# Mutations in a nanobody designed against a DUF4352 domain-containing protein

Target, a DUF4352 domain-containing protein from a Sphingobacteriaceae bacterium: MIPDSVTFSNHKVVLSIKNIKAKDVFNQPENDTSIEITYNLEVTNNDTINGKYIFINPKNFRLVLDNHHKLTHAFYNASGADPQSTTTSVGNIFNLPAKTKPVALDLFFADSVARVKINFK

Starting nanobody (VHH), numbered sequentially along the chain, as is the target: EVQLVESGGGLVQAGGSLRLFCAASGFTVSSYLVAWLRQAPGKRREWVALINPDGSINYADSVKDRFTISRDNAKNTVSLQMNSLKPEDTAIYFCAREGRPFGLLWGQGTQVTVSS

Predicted structure:
Amino acid sequence: MIPDSVTFSNHKVVLSIKNIKAKDVFNQPENDTSIEITYNLEVTNNDTINGKYIFINPKNFRLVLDNHHKLTHAFYNASGADPQSTTTSVGNIFNLPAKTKPVALDLFFADSVARVKINFK
Amino acid sequence: EVQLVESGGGLVQAGGSLRLFCAASGFTVSSYLVAWLRQAPGKRREWVALINPDGSINYADSVKDRFTISRDNAKNTVSLQMNSLKPEDTAIYFCAREGRPFGLLWGQGTQVTVSS
């Protein structure tokens, strides 16, 4: 499943969620299964060549679950892009409770939030 | 007048250590995200380490377990301890604060050169 991208700052900033994957993790003491979600964050800076560097700290991104709860990352990597370039960060991870599904990711930039839907095939 | 002034750069042999300092003025380091980034010749800028206002810390994979970011609120400084340095760590190192509405406020940078 490849989620859509979102834009900020009059389309100068495009954040794209790529390579989203889900993996079941069996938890021995609890005798249940949790879900590890990984994704790559692609940051595109469409500003002019003399524009500003865009730095993205995904600490405040939230994974929205089918039960309407929102999760913080288990692990995340910052990234950034010079004007007229795209940078991808890897290794962004959420750990989900058993029997839940991710439905969306809330992305934050410059005091704005945008929601990217997550559709599993 | 927000300013960030880096110091502590220099020449060091591979396997060695350096400690970088970032002196902040015009803002309180504990109130903003502060990051170290670096840029090697001909390369894009890359982030290295960050510390959030709440004190949580994140590192790029390439420096994890070798570099340590810390913050001294009394001196209003942020430091980067760099151990086990490699030639690939050669770069200009920048201290930066998160900007509003976006971007980073940069210091002038300090050169770190790791000889083989």

All structures and outcomes described here are computed predictions, and none comes from an experiment.

## CDR2 beside target Y76

In trial 1, N58Q, in CDR2 of the binder, is predicted to be a neutral change for binding. N58 rests against target Y76 and hydrogen-bonds to its backbone. Glutamine offers the same amide on a longer chain and reproduces both interactions. The starting sequence remains the working design.

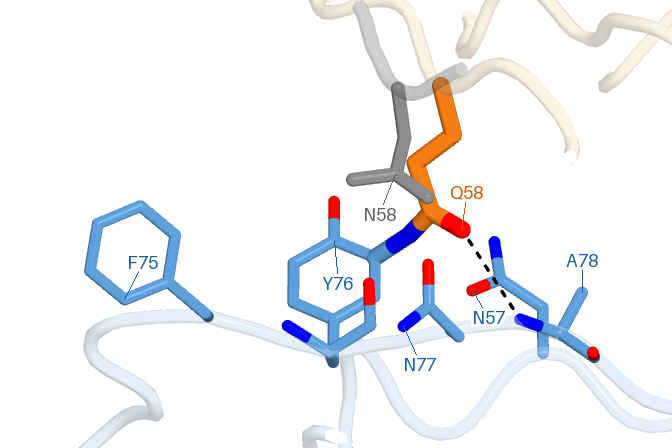
N58Q near target N57, Y76 and N77, with the old side chain in gray, the new one in orange and target residues in blue, as in all close-ups. Dashes in these pictures mark polar contacts in a single prediction; the text goes by what most predictions agree on, which may be fewer bonds.

In trial 2, the binder with N58F is a weaker predicted hit than the working design. Phenylalanine cannot make the side-chain hydrogen bond to the backbone of target Y76, and its rigid ring may be too bulky here. The complex is not modelled reliably enough to tell, and the mutation is dropped.

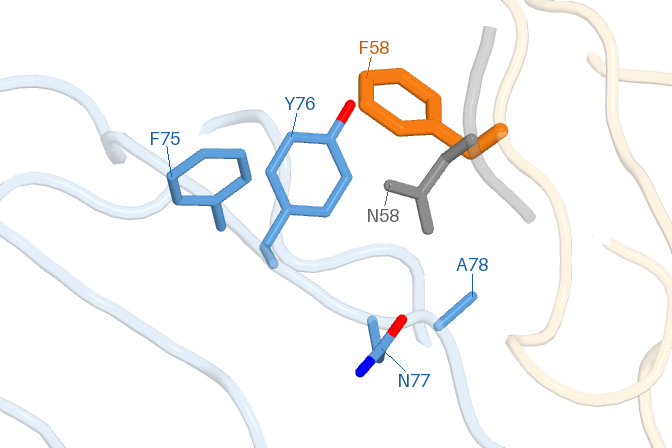
N58F with target F75, Y76, N77 and A78.

If N52H is introduced into CDR2, as in trial 3, binding is expected to weaken. Binder N52 hydrogen-bonds to target N57 and Y76 while lying against target K59. The histidine variant has no dependable pose, but a larger ring would plausibly struggle to match the geometry of the compact amide. N52 is retained.

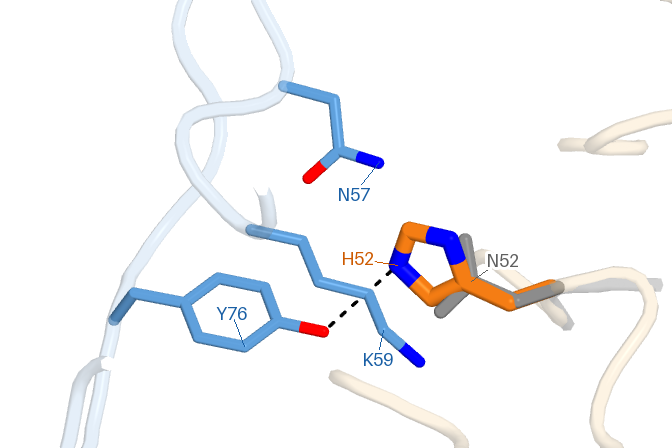
N52H with target N57, K59 and Y76.

## The aromatic patch at target Y53 and F55

With L104H present in CDR3 (trial 4), the binder's modelled hold on the target loosens. L104 lies against the rings of target Y53 and F55, a natural setting for a nonpolar side chain. Histidine is flatter and more polar, which may suit this patch less well, although its placement is uncertain.

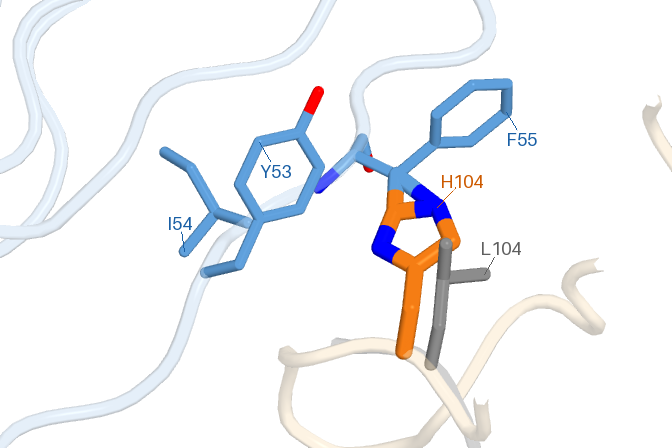
L104H with target Y53, I54 and F55.

When trial 5 puts L104E into the binder, predicted affinity falls. No convincing arrangement of the complex emerges. Replacing the leucine that touches target Y53 and F55 with a carboxylate would probably leave a charge partly shielded from water, which is costly without a well-placed partner.

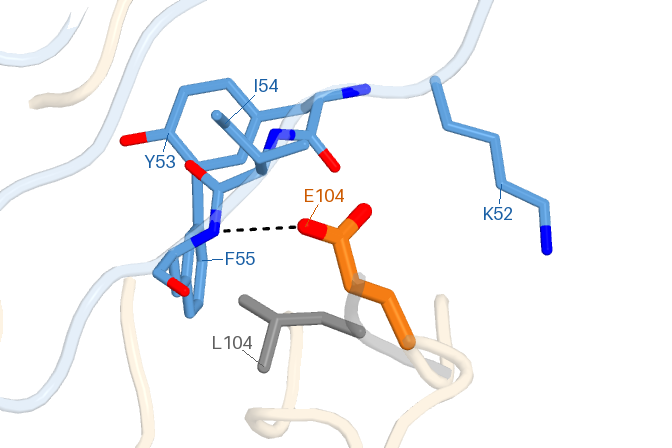
L104E with target K52, Y53, I54 and F55.

In trial 6, L104T is a setback for predicted binding. Threonine is shorter than leucine and carries a hydroxyl, so it offers less nonpolar surface to target Y53 and F55. This explanation rests on chemistry alone, because the pose is unresolved. The working design keeps L104.

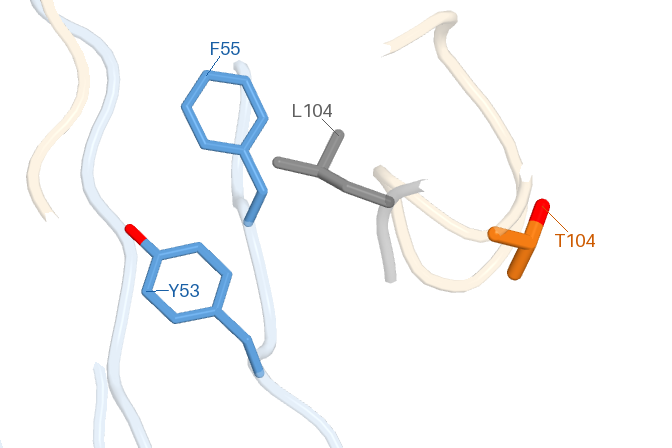
L104T with target Y53 and F55.

The binder with L50E, a CDR2 mutation, ranks as a weaker predicted hit in trial 7. L50 only grazes target F55 and A78, and the glutamate variant cannot be placed with confidence. Even so light a contact may need to stay nonpolar, since neither target side chain can offset a charge. L50 is kept.

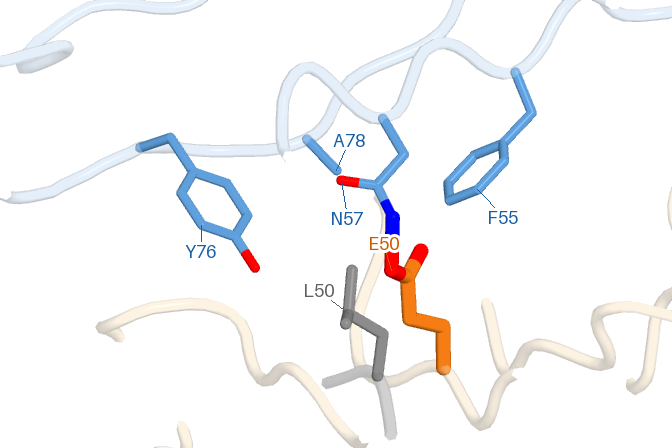
L50E with target F55, N57, Y76 and A78.

## CDR2 beside target K59

If S56E is introduced into CDR2, as in trial 8, binding is expected to improve. S56 makes only marginal contact with target K59. The longer, negatively charged glutamate forms a salt bridge with that lysine, and it also lies against target Y76 and hydrogen-bonds to it. Binder N52 loses its own hydrogen bond to Y76, but the new interactions appear to outweigh this. S56E joins the working design.

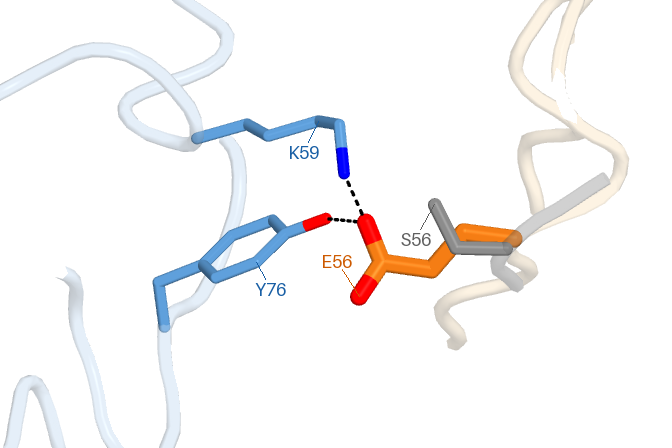
S56E with target K59 and Y76.

## Aliphatic side chains around target F55

With L104Y added to this working design in trial 9, the computed hold on the target loosens greatly. Tyrosine might seem a good partner for target Y53 and F55, yet no trustworthy pose is obtained. The space that leucine fills against these rings may not accept a long, rigid side chain with a polar tip. The mutation is discarded.

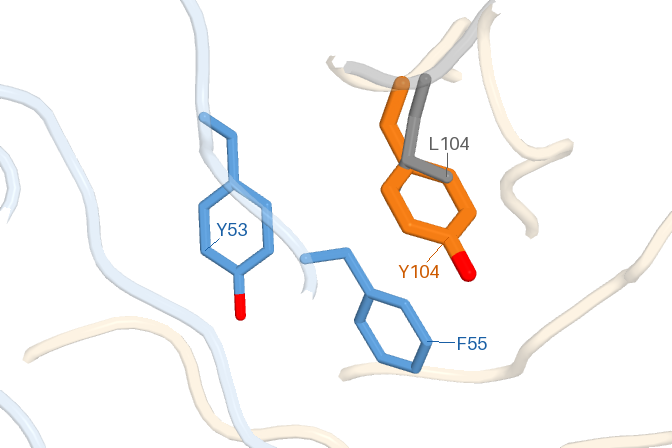
L104Y with target Y53 and F55.

When trial 10 puts L33I into CDR1, predicted affinity falls. In the working design, L33 touches both target F55 and N57, whereas I33 reaches only N57. A backbone hydrogen bond between binder R45 and target D82 also disappears. Isoleucine branches closer to the main chain than leucine does, which probably draws its bulk away from F55. L33 stays.

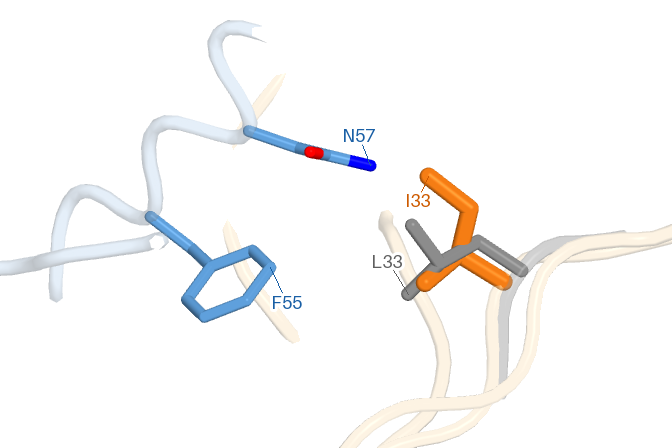
L33I with target F55 and N57.

In trial 11, L50I is modelled as a setback for binding. L50 now sits against target F55, and isoleucine does the same, so the contacts do not explain the loss. A subtler difference in side-chain shape may be responsible. The mutation is not adopted.

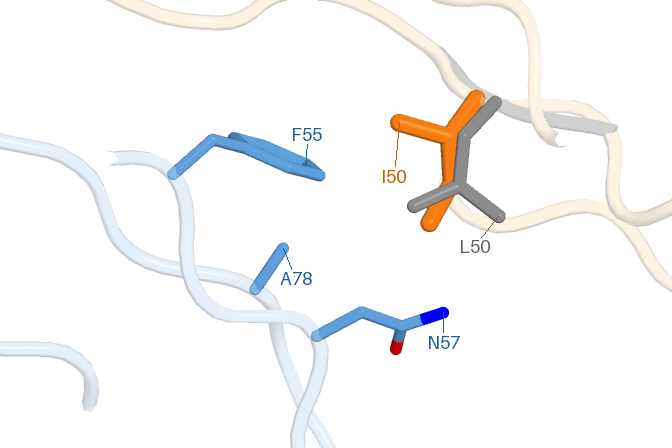
L50I with target F55, N57 and A78.

In trial 12, the binder with L104V is a weaker predicted hit than the working design, and its pose is in doubt. Valine is nonpolar but may be too short to cover target Y53 and F55. Taken with the other replacements at binder position 104, this suggests that leucine's size and shape matter alongside its hydrophobicity. L104 is again retained.

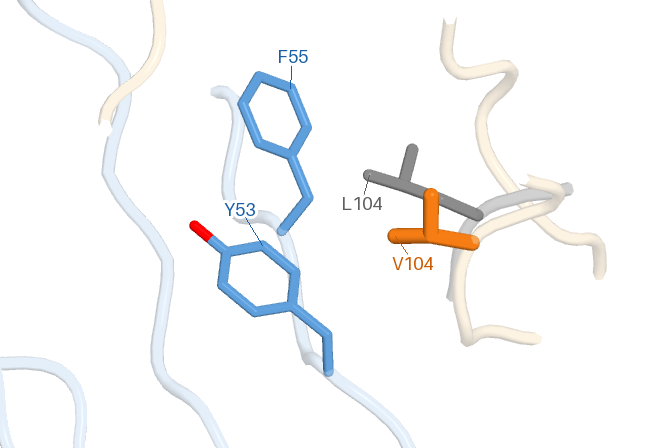
L104V with target Y53 and F55.

If L50V is introduced, as in trial 13, binding is expected to weaken sharply. The model finds no reliable binding mode to compare with leucine's contact on target F55. Valine shares isoleucine's early branch and is also shorter, so a poorer fit and a shorter reach could together account for the larger loss. L50 remains.

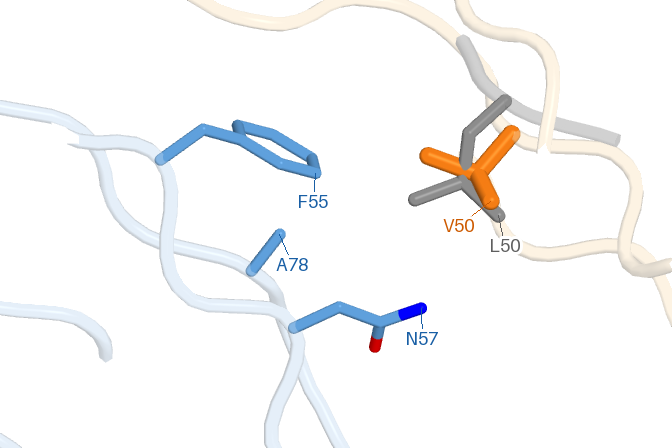
L50V with target F55, N57 and A78.

## CDR3 near target K52, F109 and N57

With F102S present in CDR3 (trial 14), the predicted hold on the target loosens. F102 nestles against target K52, I54 and F109, while the small serine keeps only F109. Elsewhere, binder N52 regains its hydrogen bond to target Y76, but binder E56 loses its own. The contact of binder L50 with target F55 and the backbone hydrogen bond of binder R45 to target D82 are also lost. The ring seems to help seat the wider interface, and it is kept.

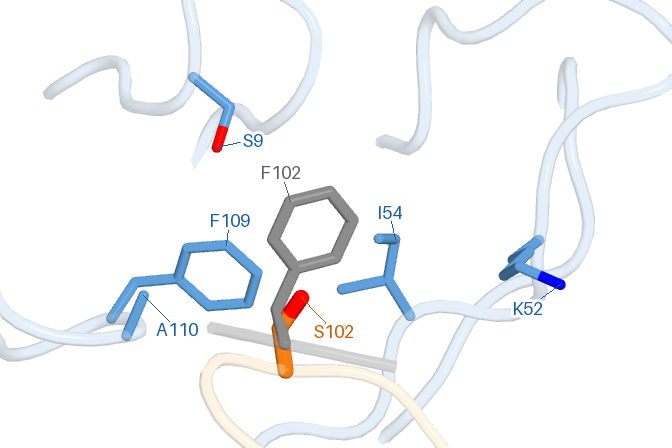
F102S with target K52, I54 and F109.

When trial 15 puts F102R into the binder, computed affinity falls steeply and the complex loses any well-defined pose. Arginine is large, but it would bring a positive charge to the nonpolar target I54 and F109, close to the like charge of target K52. With the serine result, this suggests a need for bulk that is also hydrophobic. F102 stays.

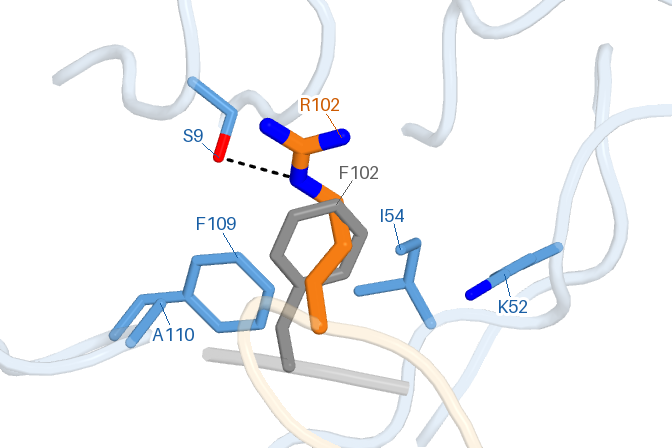
F102R with target K52, I54 and F109.

In trial 16, G103D in CDR3 is a large improvement for predicted binding. G103 has no side chain and only brushes target Y53, whereas aspartate forms a salt bridge with target K52. The neighbouring binder F102 gives up its contact with that lysine and gains the nonpolar target F8 and V13, and binder N52 recovers its hydrogen bond to target Y76. The gain probably reflects both the charge pair and a better-seated F102. The working design becomes S56E/G103D.

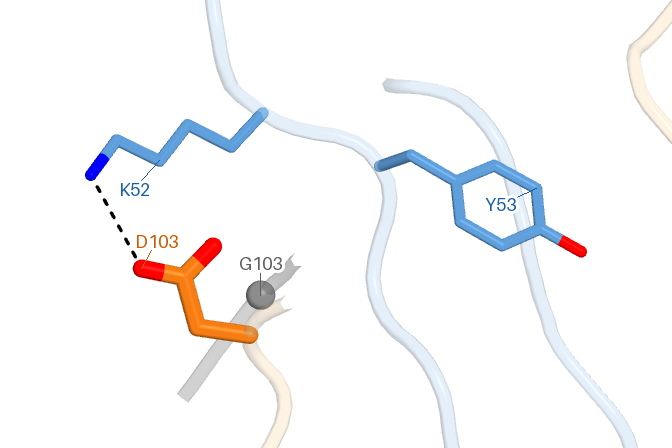
G103D with target K52 and Y53.

The binder with E98T, also in CDR3, is a far weaker predicted hit in trial 17. E98 has only slight contact with target N57, T98 has no persistent contact with the target, and binder D103 gains packing against target K52. These small changes do not explain so large a loss. E98 may help shape the loop, and it is retained.

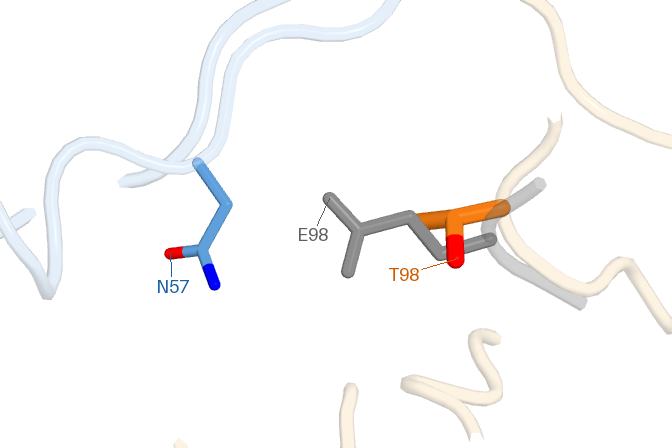
E98T with target N57.

## CDR2 along target Y76 and N77

If N58I is introduced, as in trial 18, binding is expected to improve. In this working design, N58 touches target Y76 but no longer hydrogen-bonds to its backbone. Isoleucine packs against both target Y76 and N77, and the framework residue W47 of the binder also gains contact with N77. A compact nonpolar side chain appears to fill this space better than an unpaired amide. N58I is carried forward.

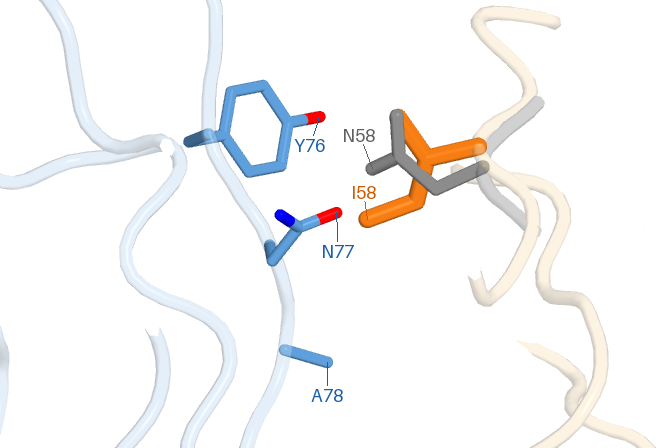
N58I with target Y76, N77 and A78.

With I58W present (trial 19), the modelled hold on the target loosens considerably. Tryptophan touches and hydrogen-bonds to target N77 but gives up Y76. Binder W47 loses its hydrogen bond to the backbone of target A78, binder L50 leaves target F55, and binder E56 loses its hydrogen bond to target Y76. As suspected for phenylalanine, the ring seems too bulky, unsettling its neighbours despite the new bond. I58 is kept.

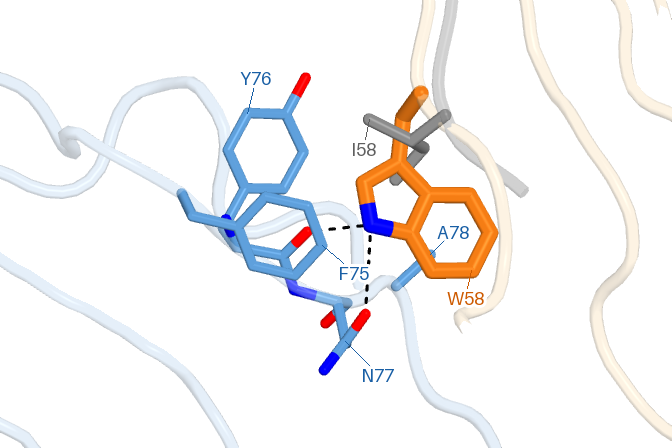
I58W with target F75, Y76, N77 and A78.

## The interface as a whole

The best design overall is S56E/N58I/G103D, which has a confidently modelled interface and is predicted to bind far better than the starting nanobody.

Its sequence: EVQLVESGGGLVQAGGSLRLFCAASGFTVSSYLVAWLRQAPGKRREWVALINPDGEIIYADSVKDRFTISRDNAKNTVSLQMNSLKPEDTAIYFCAREGRPFDLLWGQGTQVTVSS

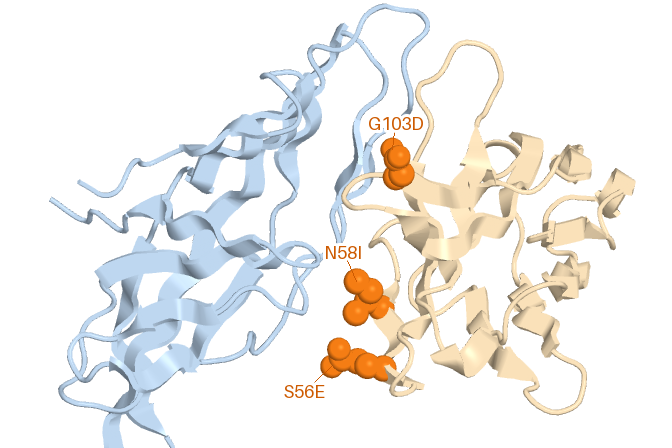
The final complex, with the target in pale blue, the binder in pale orange and the side chains that differ from the start as orange spheres.

The predictions favor a closely fitted nonpolar core. Around target F55 and Y53, leucine is preferred at binder positions 33, 50 and 104 over every replacement tried, including near relatives. Binder position 102 calls for a large hydrophobic side chain, with phenylalanine contacting target F8, V13, I54, I56 and F109 and pairing its backbone with that of target F55. The binder's framework adds L37 and W106 on target Y53, W47 on target F55, N77 and A78, and a salt bridge from R45 to target D82, though none of these was varied.

Around that core, the predictions favor acidic side chains within reach of the target's lysines: binder D103 for target K52, and binder E56, alongside the existing D54, for target K59. They also favor the small amide of binder N52 between target N57 and Y76, and a medium-sized aliphatic residue at binder position 58 against target Y76 and N77. They argue against aromatic rings at binder positions 52, 58 and 104, against charged or smaller side chains at 50, 102 and 104, and against treating a residue such as binder E98 as dispensable because it has little contact with the target.